Tuning a helical minibinder against a PSMD12/CSN4-like protein

The target is a PSMD12/CSN4-like N-terminal domain-containing protein from Pentapetalae, possibly a single domain of it.

Target sequence: MESVFASASTITDQRQKIEQYKHILSSVISSNDIVQAKKFIDHMLSDDVPLVVSRQLLQTFAHELGRLEPETQKEIAHYTLSQIQPRVVSFEEQRETC

Starting design: MSRRRAEKAFRRLARIARFIRRLLREDGLDAEEFLYHFREALEDAFRIIKGGPADRRVISSVFEIIVEFFDILLELRKRR

This is the structural model for those sequences.
Amino acid sequence: MESVFASASTITDQRQKIEQYKHILSSVISSNDIVQAKKFIDHMLSDDVPLVVSRQLLQTFAHELGRLEPETQKEIAHYTLSQIQPRVVSFEEQRETC
Amino acid sequence: MSRRRAEKAFRRLARIARFIRRLLREDGLDAEEFLYHFREALEDAFRIIKGGPADRRVISSVFEIIVEFFDILLELRKRR
């Protein structure tokens, strides 16, 4: 999982980077593996992924989430919120420093 | 009871999402005001999803709010 993320993060072209992450996400959803899904969310929200890319991946994730069982969907939504909620100030500070 | 909670959660989250989407389209976006409302909305969404049953509309509304948050962050980076 980490090597796949490392490979995608090195892609320079934003459009190609988004497409590679979408491919990884599709594989994660098909695996029906909540642990892999949480690892994808951790990486998607990390400093290694630009905000514009994260935004696109969140939208794609929301669209694909319906393919999972409802309880899995809930756990993923809860996890995503739990990772964003403590970081709201940090995301805002990124704006101010530039 | 859990169905009733899910209906309340959906309506509240849907209103927040529509409100934020409308404001994002308006000129004169007040960054501090939006982020204050977003912190409140995220706290509400967290409590709702944690305590409620899996409901597709509630979950979809939560992700809509999250995407809107990132749209606001990106918009705020585009200083006038």

This 80-residue minibinder rests its second and third helices against a mostly helical surface. On helix 3, F63, I66 and F70 cover hydrophobic target residues including L58, L65 and I84, while D71 forms a salt bridge with target R55. Helix 2 runs alongside, reaching from target K74 to E92.

All structures and binding outcomes here are predictions, with no affinity measurements behind them. Each mutant alters the best binder so far, the incumbent, and is compared with it.

1. A54L changes a loop residue lying against target P70, E71 and K74, and L76F changes one that grazes target R95. The model rates the mutant less likely to bind. L54 keeps the same neighbours and F76 reaches target F91, so the contacts leave the decline unexplained.

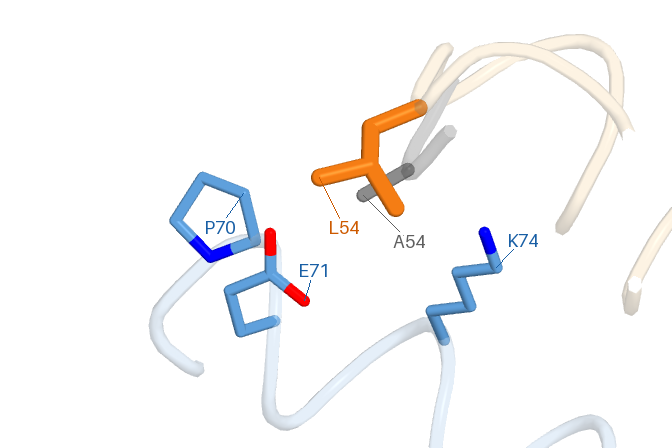
A54L beside target P70, E71 and K74, with the old side chain gray, the new one orange and target residues blue. Only one of the repeated predictions is pictured each time, with dashes for its possible hydrogen bonds; some don't hold up in repeat predictions, and the text doesn't count them.

2. V67F enlarges a helix 3 residue touching target R55, L58 and Q59, while R79N replaces one with no lasting target contact. Predicted binding becomes less likely. F67 meets the same partners, but binder I66 loses target L58, perhaps because the ring crowds that patch.

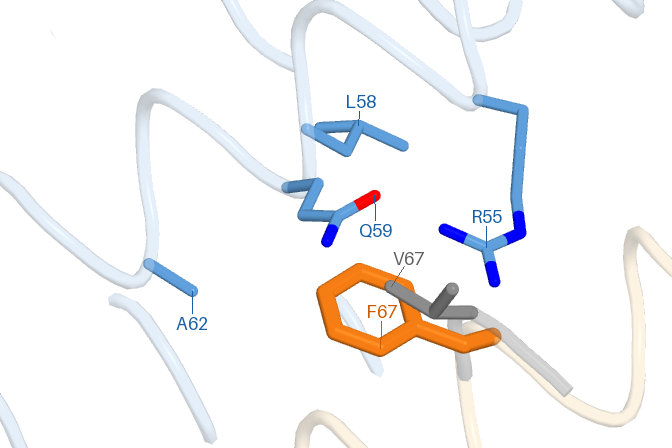
V67F with target R55, L58, Q59 and A62.

3. F63L removes a ring resting on target A62, L65 and A77, and R77E reverses a charge beside target L51 and R95. This pair is far less likely to bind, by the model, which cannot place the binder reliably. Lost aromatic packing, the new acid or both could be responsible.

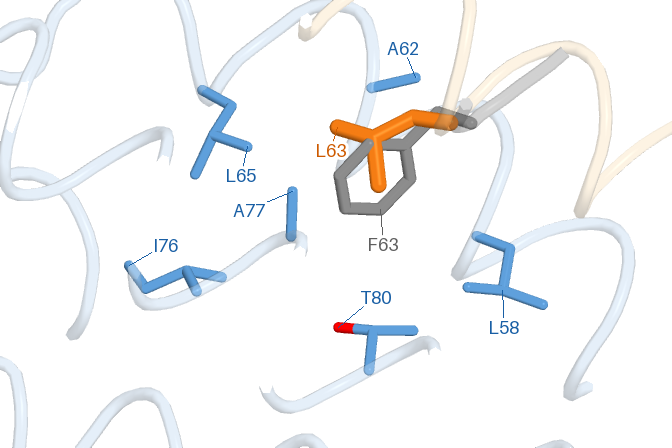
F63L among target L58, A62, L65, A77 and T80.

4. F46E replaces a helix 2 ring touching target H78, L81 and S82, and L74R replaces a helix 3 leucine touching target L51, V52 and R55. The model finds this mutant more likely to bind, and it becomes the incumbent. E46 retains target L81, while R74 retains target L51 and hydrogen-bonds to target S54. The binder shifts, bringing its F38 and L42 onto target V88 and lifting its A54 away. The new bond and the reseating may both help, though neither mutation is tested alone.

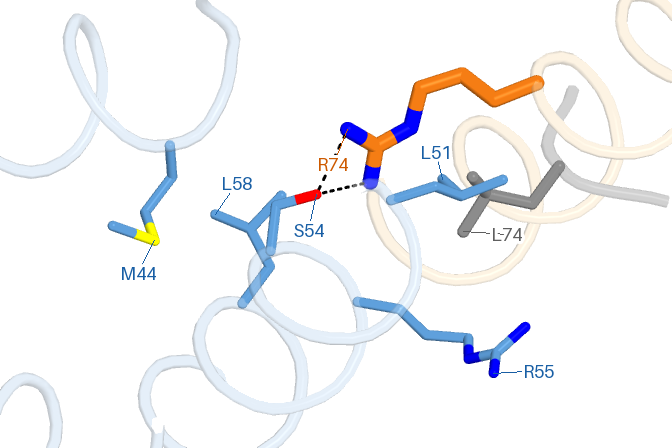
L74R near target L51, S54 and R55, with the old binder overlaid on the new pose.

5. In the shifted pose, S60 hydrogen-bonds to target Q73 and R77 leans on target F91. With S60H and R77K, the modelled chance of binding falls sharply. K77 stays on F91, whereas H60 turns to target A62 and H63, and binder F63 loses target F61. A rigid ring at position 60 may unsettle the nearby packing.

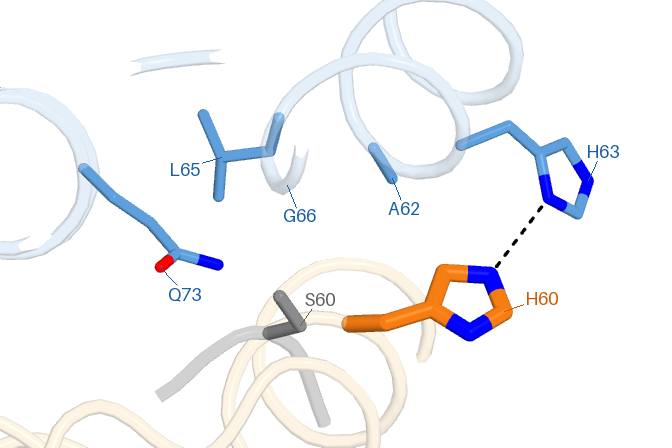
S60H with target A62, H63 and Q73.

6. S60H now comes with R56K, replacing an arginine that touches target P70 and Q73 and hydrogen-bonds to the backbone of target G66 and L68. Binding is again much less likely in the model. H60 gains a hydrogen bond to target H63, but K56 merely rests against G66. Lysine probably cannot reproduce the bridging bonds of arginine's forked tip, although the histidine may also be to blame.

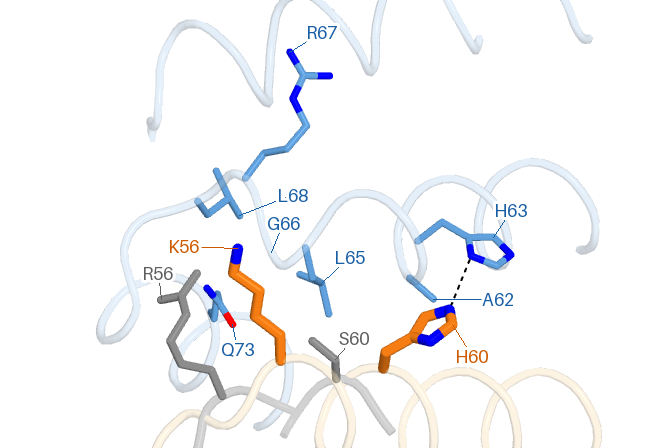
R56K and S60H near target H63, G66, L68 and Q73.

7. L35D puts an acid where leucine meets target F91 and E92, and I66L reshapes a side chain touching target I84. The prediction is a design far less likely to bind. No dependable pose emerges, but aspartate plausibly sacrifices hydrophobic contact and repels target E92.

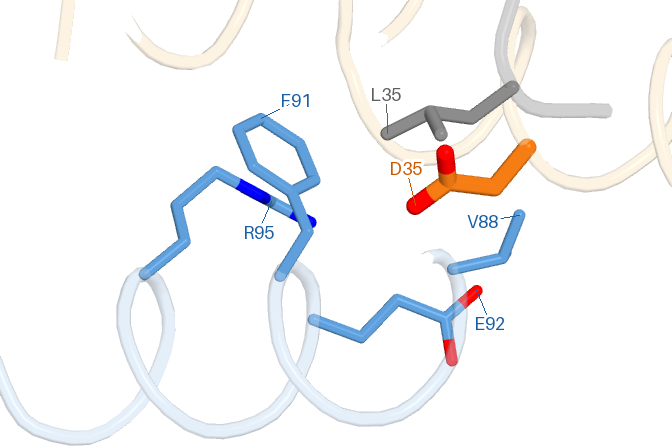
L35D with target V88, F91, E92 and R95.

8. G52W adds bulk at a loop glycine that brushes target K74, and V67M lengthens a side chain on target L58. By the model, the prospect of binding drops steeply. The backbone of W52 bonds to K74 and M67 reaches target I84, but binder L42 loses target L81 and V88, and binder R56 loses its bond to target G66. Those losses may outweigh the local gains.

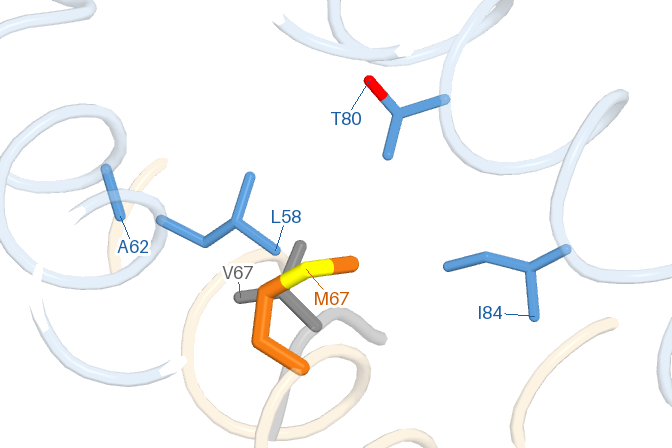
V67M among target L58, A62, T80 and I84.

9. S60Q replaces the serine bonded to target Q73, alongside I66L at the contact with target I84. The computed likelihood of binding hardly moves, and the incumbent stays. Q60 bonds to the backbone of target A62, and L66 moves onto target L81. Flexible glutamine seems easier to accommodate than histidine, and the apparent tolerance of I66L points to L35D as the trouble in mutant 7.

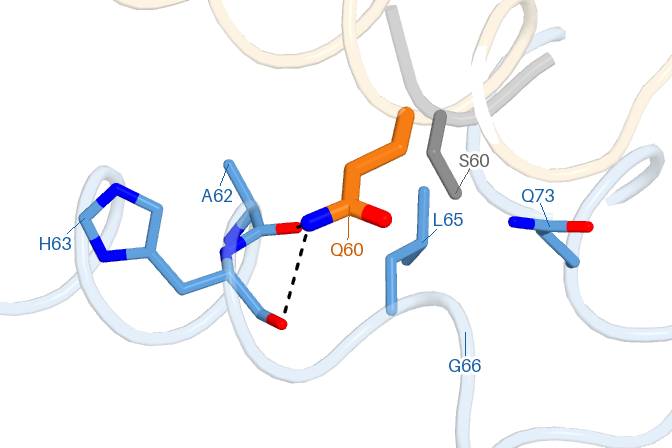
S60Q with target A62, H63 and Q73.

10. R39Q changes a residue with no stable target partner, and R56P removes the arginine bonded to target G66 and L68. The model judges binding far less likely. Q39 only skims target V88, P56 only skims target Q73, and binder S60 loses its bond to Q73. Proline cannot donate hydrogen bonds, which makes it the likelier cause.

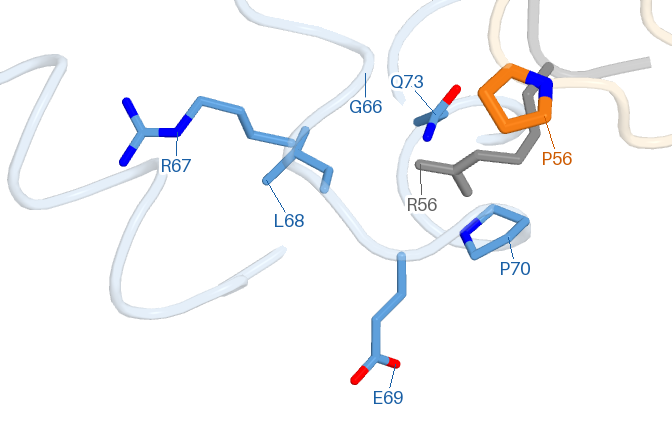
R56P beside target G66, L68, P70 and Q73.

11. A54F enlarges a loop residue now clear of the target, while L73I alters a contact with target V88 and F91. The mutant comes out much less likely to bind, and the model finds no convincing placement. Without contacts to inspect, loop bulk and isoleucine's branching near the helix backbone both remain possible causes.

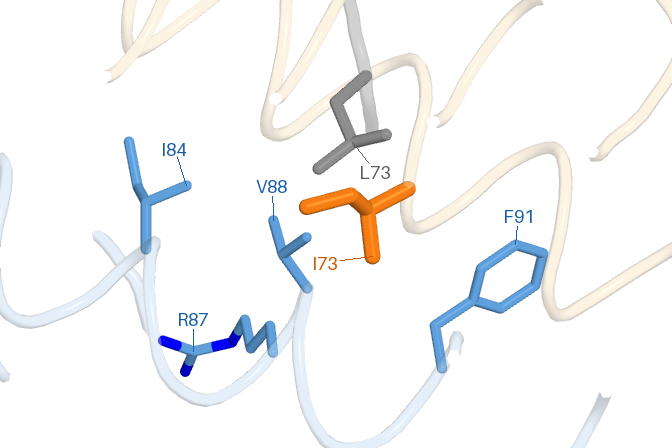
L73I with target I84, R87, V88 and F91.

12. F63L shrinks the ring nestled among target I41, F61, A62, L65, A77 and T80, and I66N makes the contact with target I84 polar. Modelled binding is far less likely, with no trustworthy pose. Together the mutations probably strip too much hydrophobic surface from the centre of the interface.

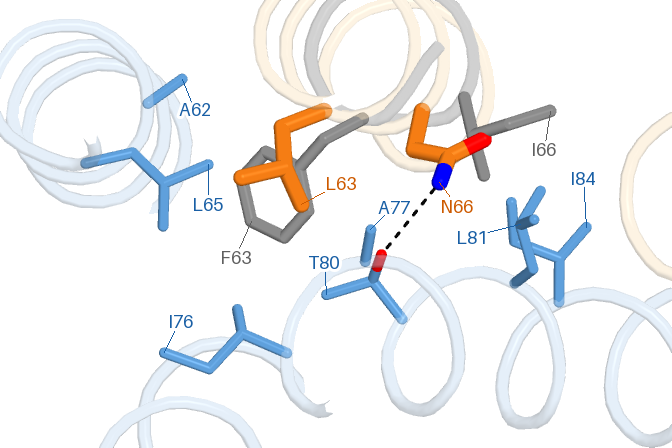
F63L and I66N among target A62, L65, A77, T80 and I84.

13. L73F and R77K change two residues resting on target F91, the first also touching target V88. The model considers the mutant about as likely to bind as the incumbent, and it is not kept. Both retain their partners and F73 adds target R87, a gain perhaps offset by binder I66 losing target I84.

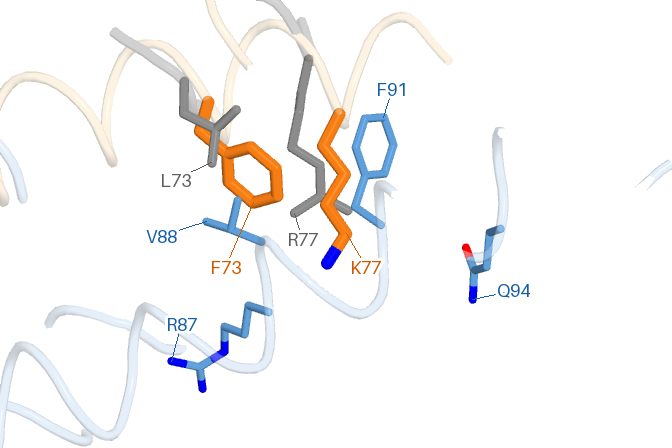
L73F and R77K with target R87, V88, F91 and Q94.

14. I49V trims a residue that touches target A77 and H78 and bonds through its backbone to target K74, while I59F enlarges one against target Q73. The predicted chance of binding plunges. The pose is too uncertain to say whether a gap at position 49 or crowding at 59 is responsible.

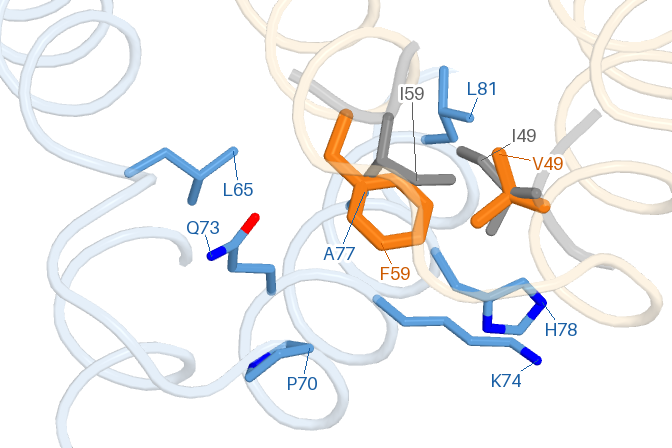
I49V and I59F near target Q73, K74, A77 and H78.

15. A31V enlarges a helix 2 residue that scarcely reaches target R95, and R77K revisits the contact with target F91. Binding is more likely, by the model, so both mutations enter the incumbent. V31 now sits against R95, while K77 stays on F91. The added contact suggests that valine helps, but its effect is not isolated.

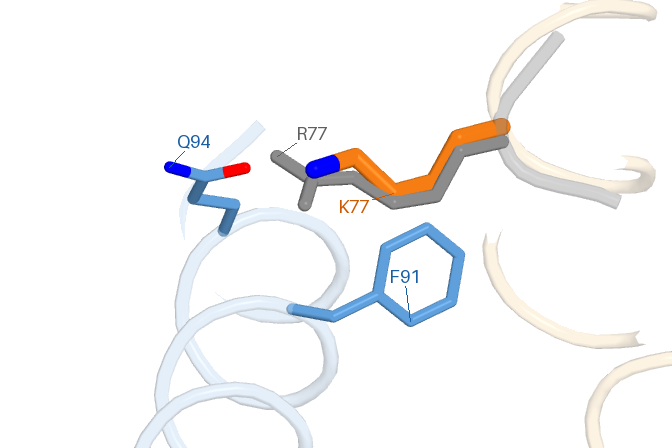
R77K beside target F91 and Q94.

16. A45T and K50L change helix 2 residues touching target L81 and H78, respectively. The model makes this mutant far less likely to bind. Both keep their partners and the binder's loop gains contacts, but binder R39 loses packing with target E92, L42 loses target Q85, and R56 loses its backbone bond to target Q73. A less favourable seating may explain the drop.

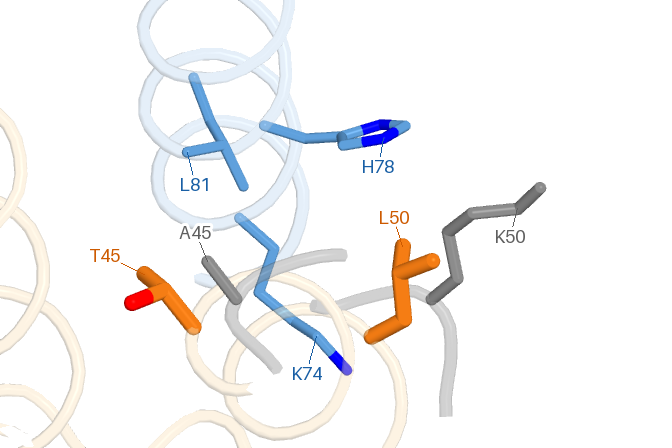
K50L and A45T with target K74, H78 and L81.

The best design is mutant 15, which carries A31V, F46E, L74R and R77K. It has a confidently modelled interface and is predicted to be far more likely to bind than the starting design.

Final design: MSRRRAEKAFRRLARIARFIRRLLREDGLDVEEFLYHFREALEDAERIIKGGPADRRVISSVFEIIVEFFDILRELKKRR

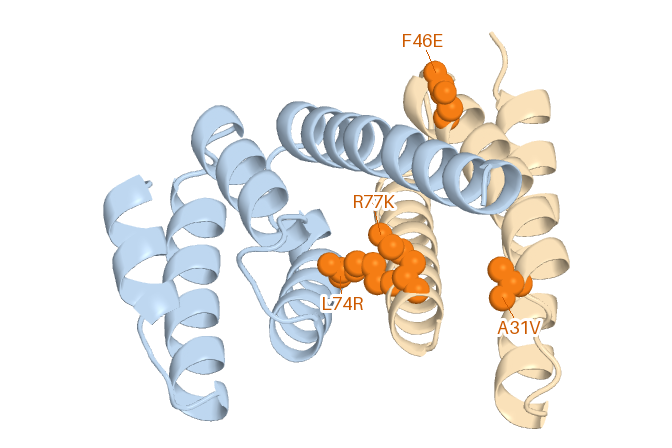
The final complex, with the target pale blue, the binder pale orange and side chains that differ from the start as orange spheres.

For this target, the predictions favor a hydrophobic centre. On the binder's helix 3, aromatic F63 fills the pocket around target L65 and A77, followed by nonpolar I66, V67, F70 and L73. Helix 2 adds L35, F38, L42 and I49. Leucine at 66 and phenylalanine at 73 appear tolerable.

Around that centre, they favor polar side chains with specific partners: R56 bonding to the target backbone at G66 and L68, serine or glutamine at 60, D71 pairing with target R55, and R74 reaching target S54. Binder E32 and R39 complement target R95 and E92, with V31 close by.

Mutations came in pairs, so individual blame is tentative. Still, the predictions argue against shrinking F63, replacing R56, or placing histidine at 60, aspartate at 35 or asparagine at 66. Extra bulk at binder positions 52, 54 and 67 also accompanies poorer predictions, even when it brings new contacts.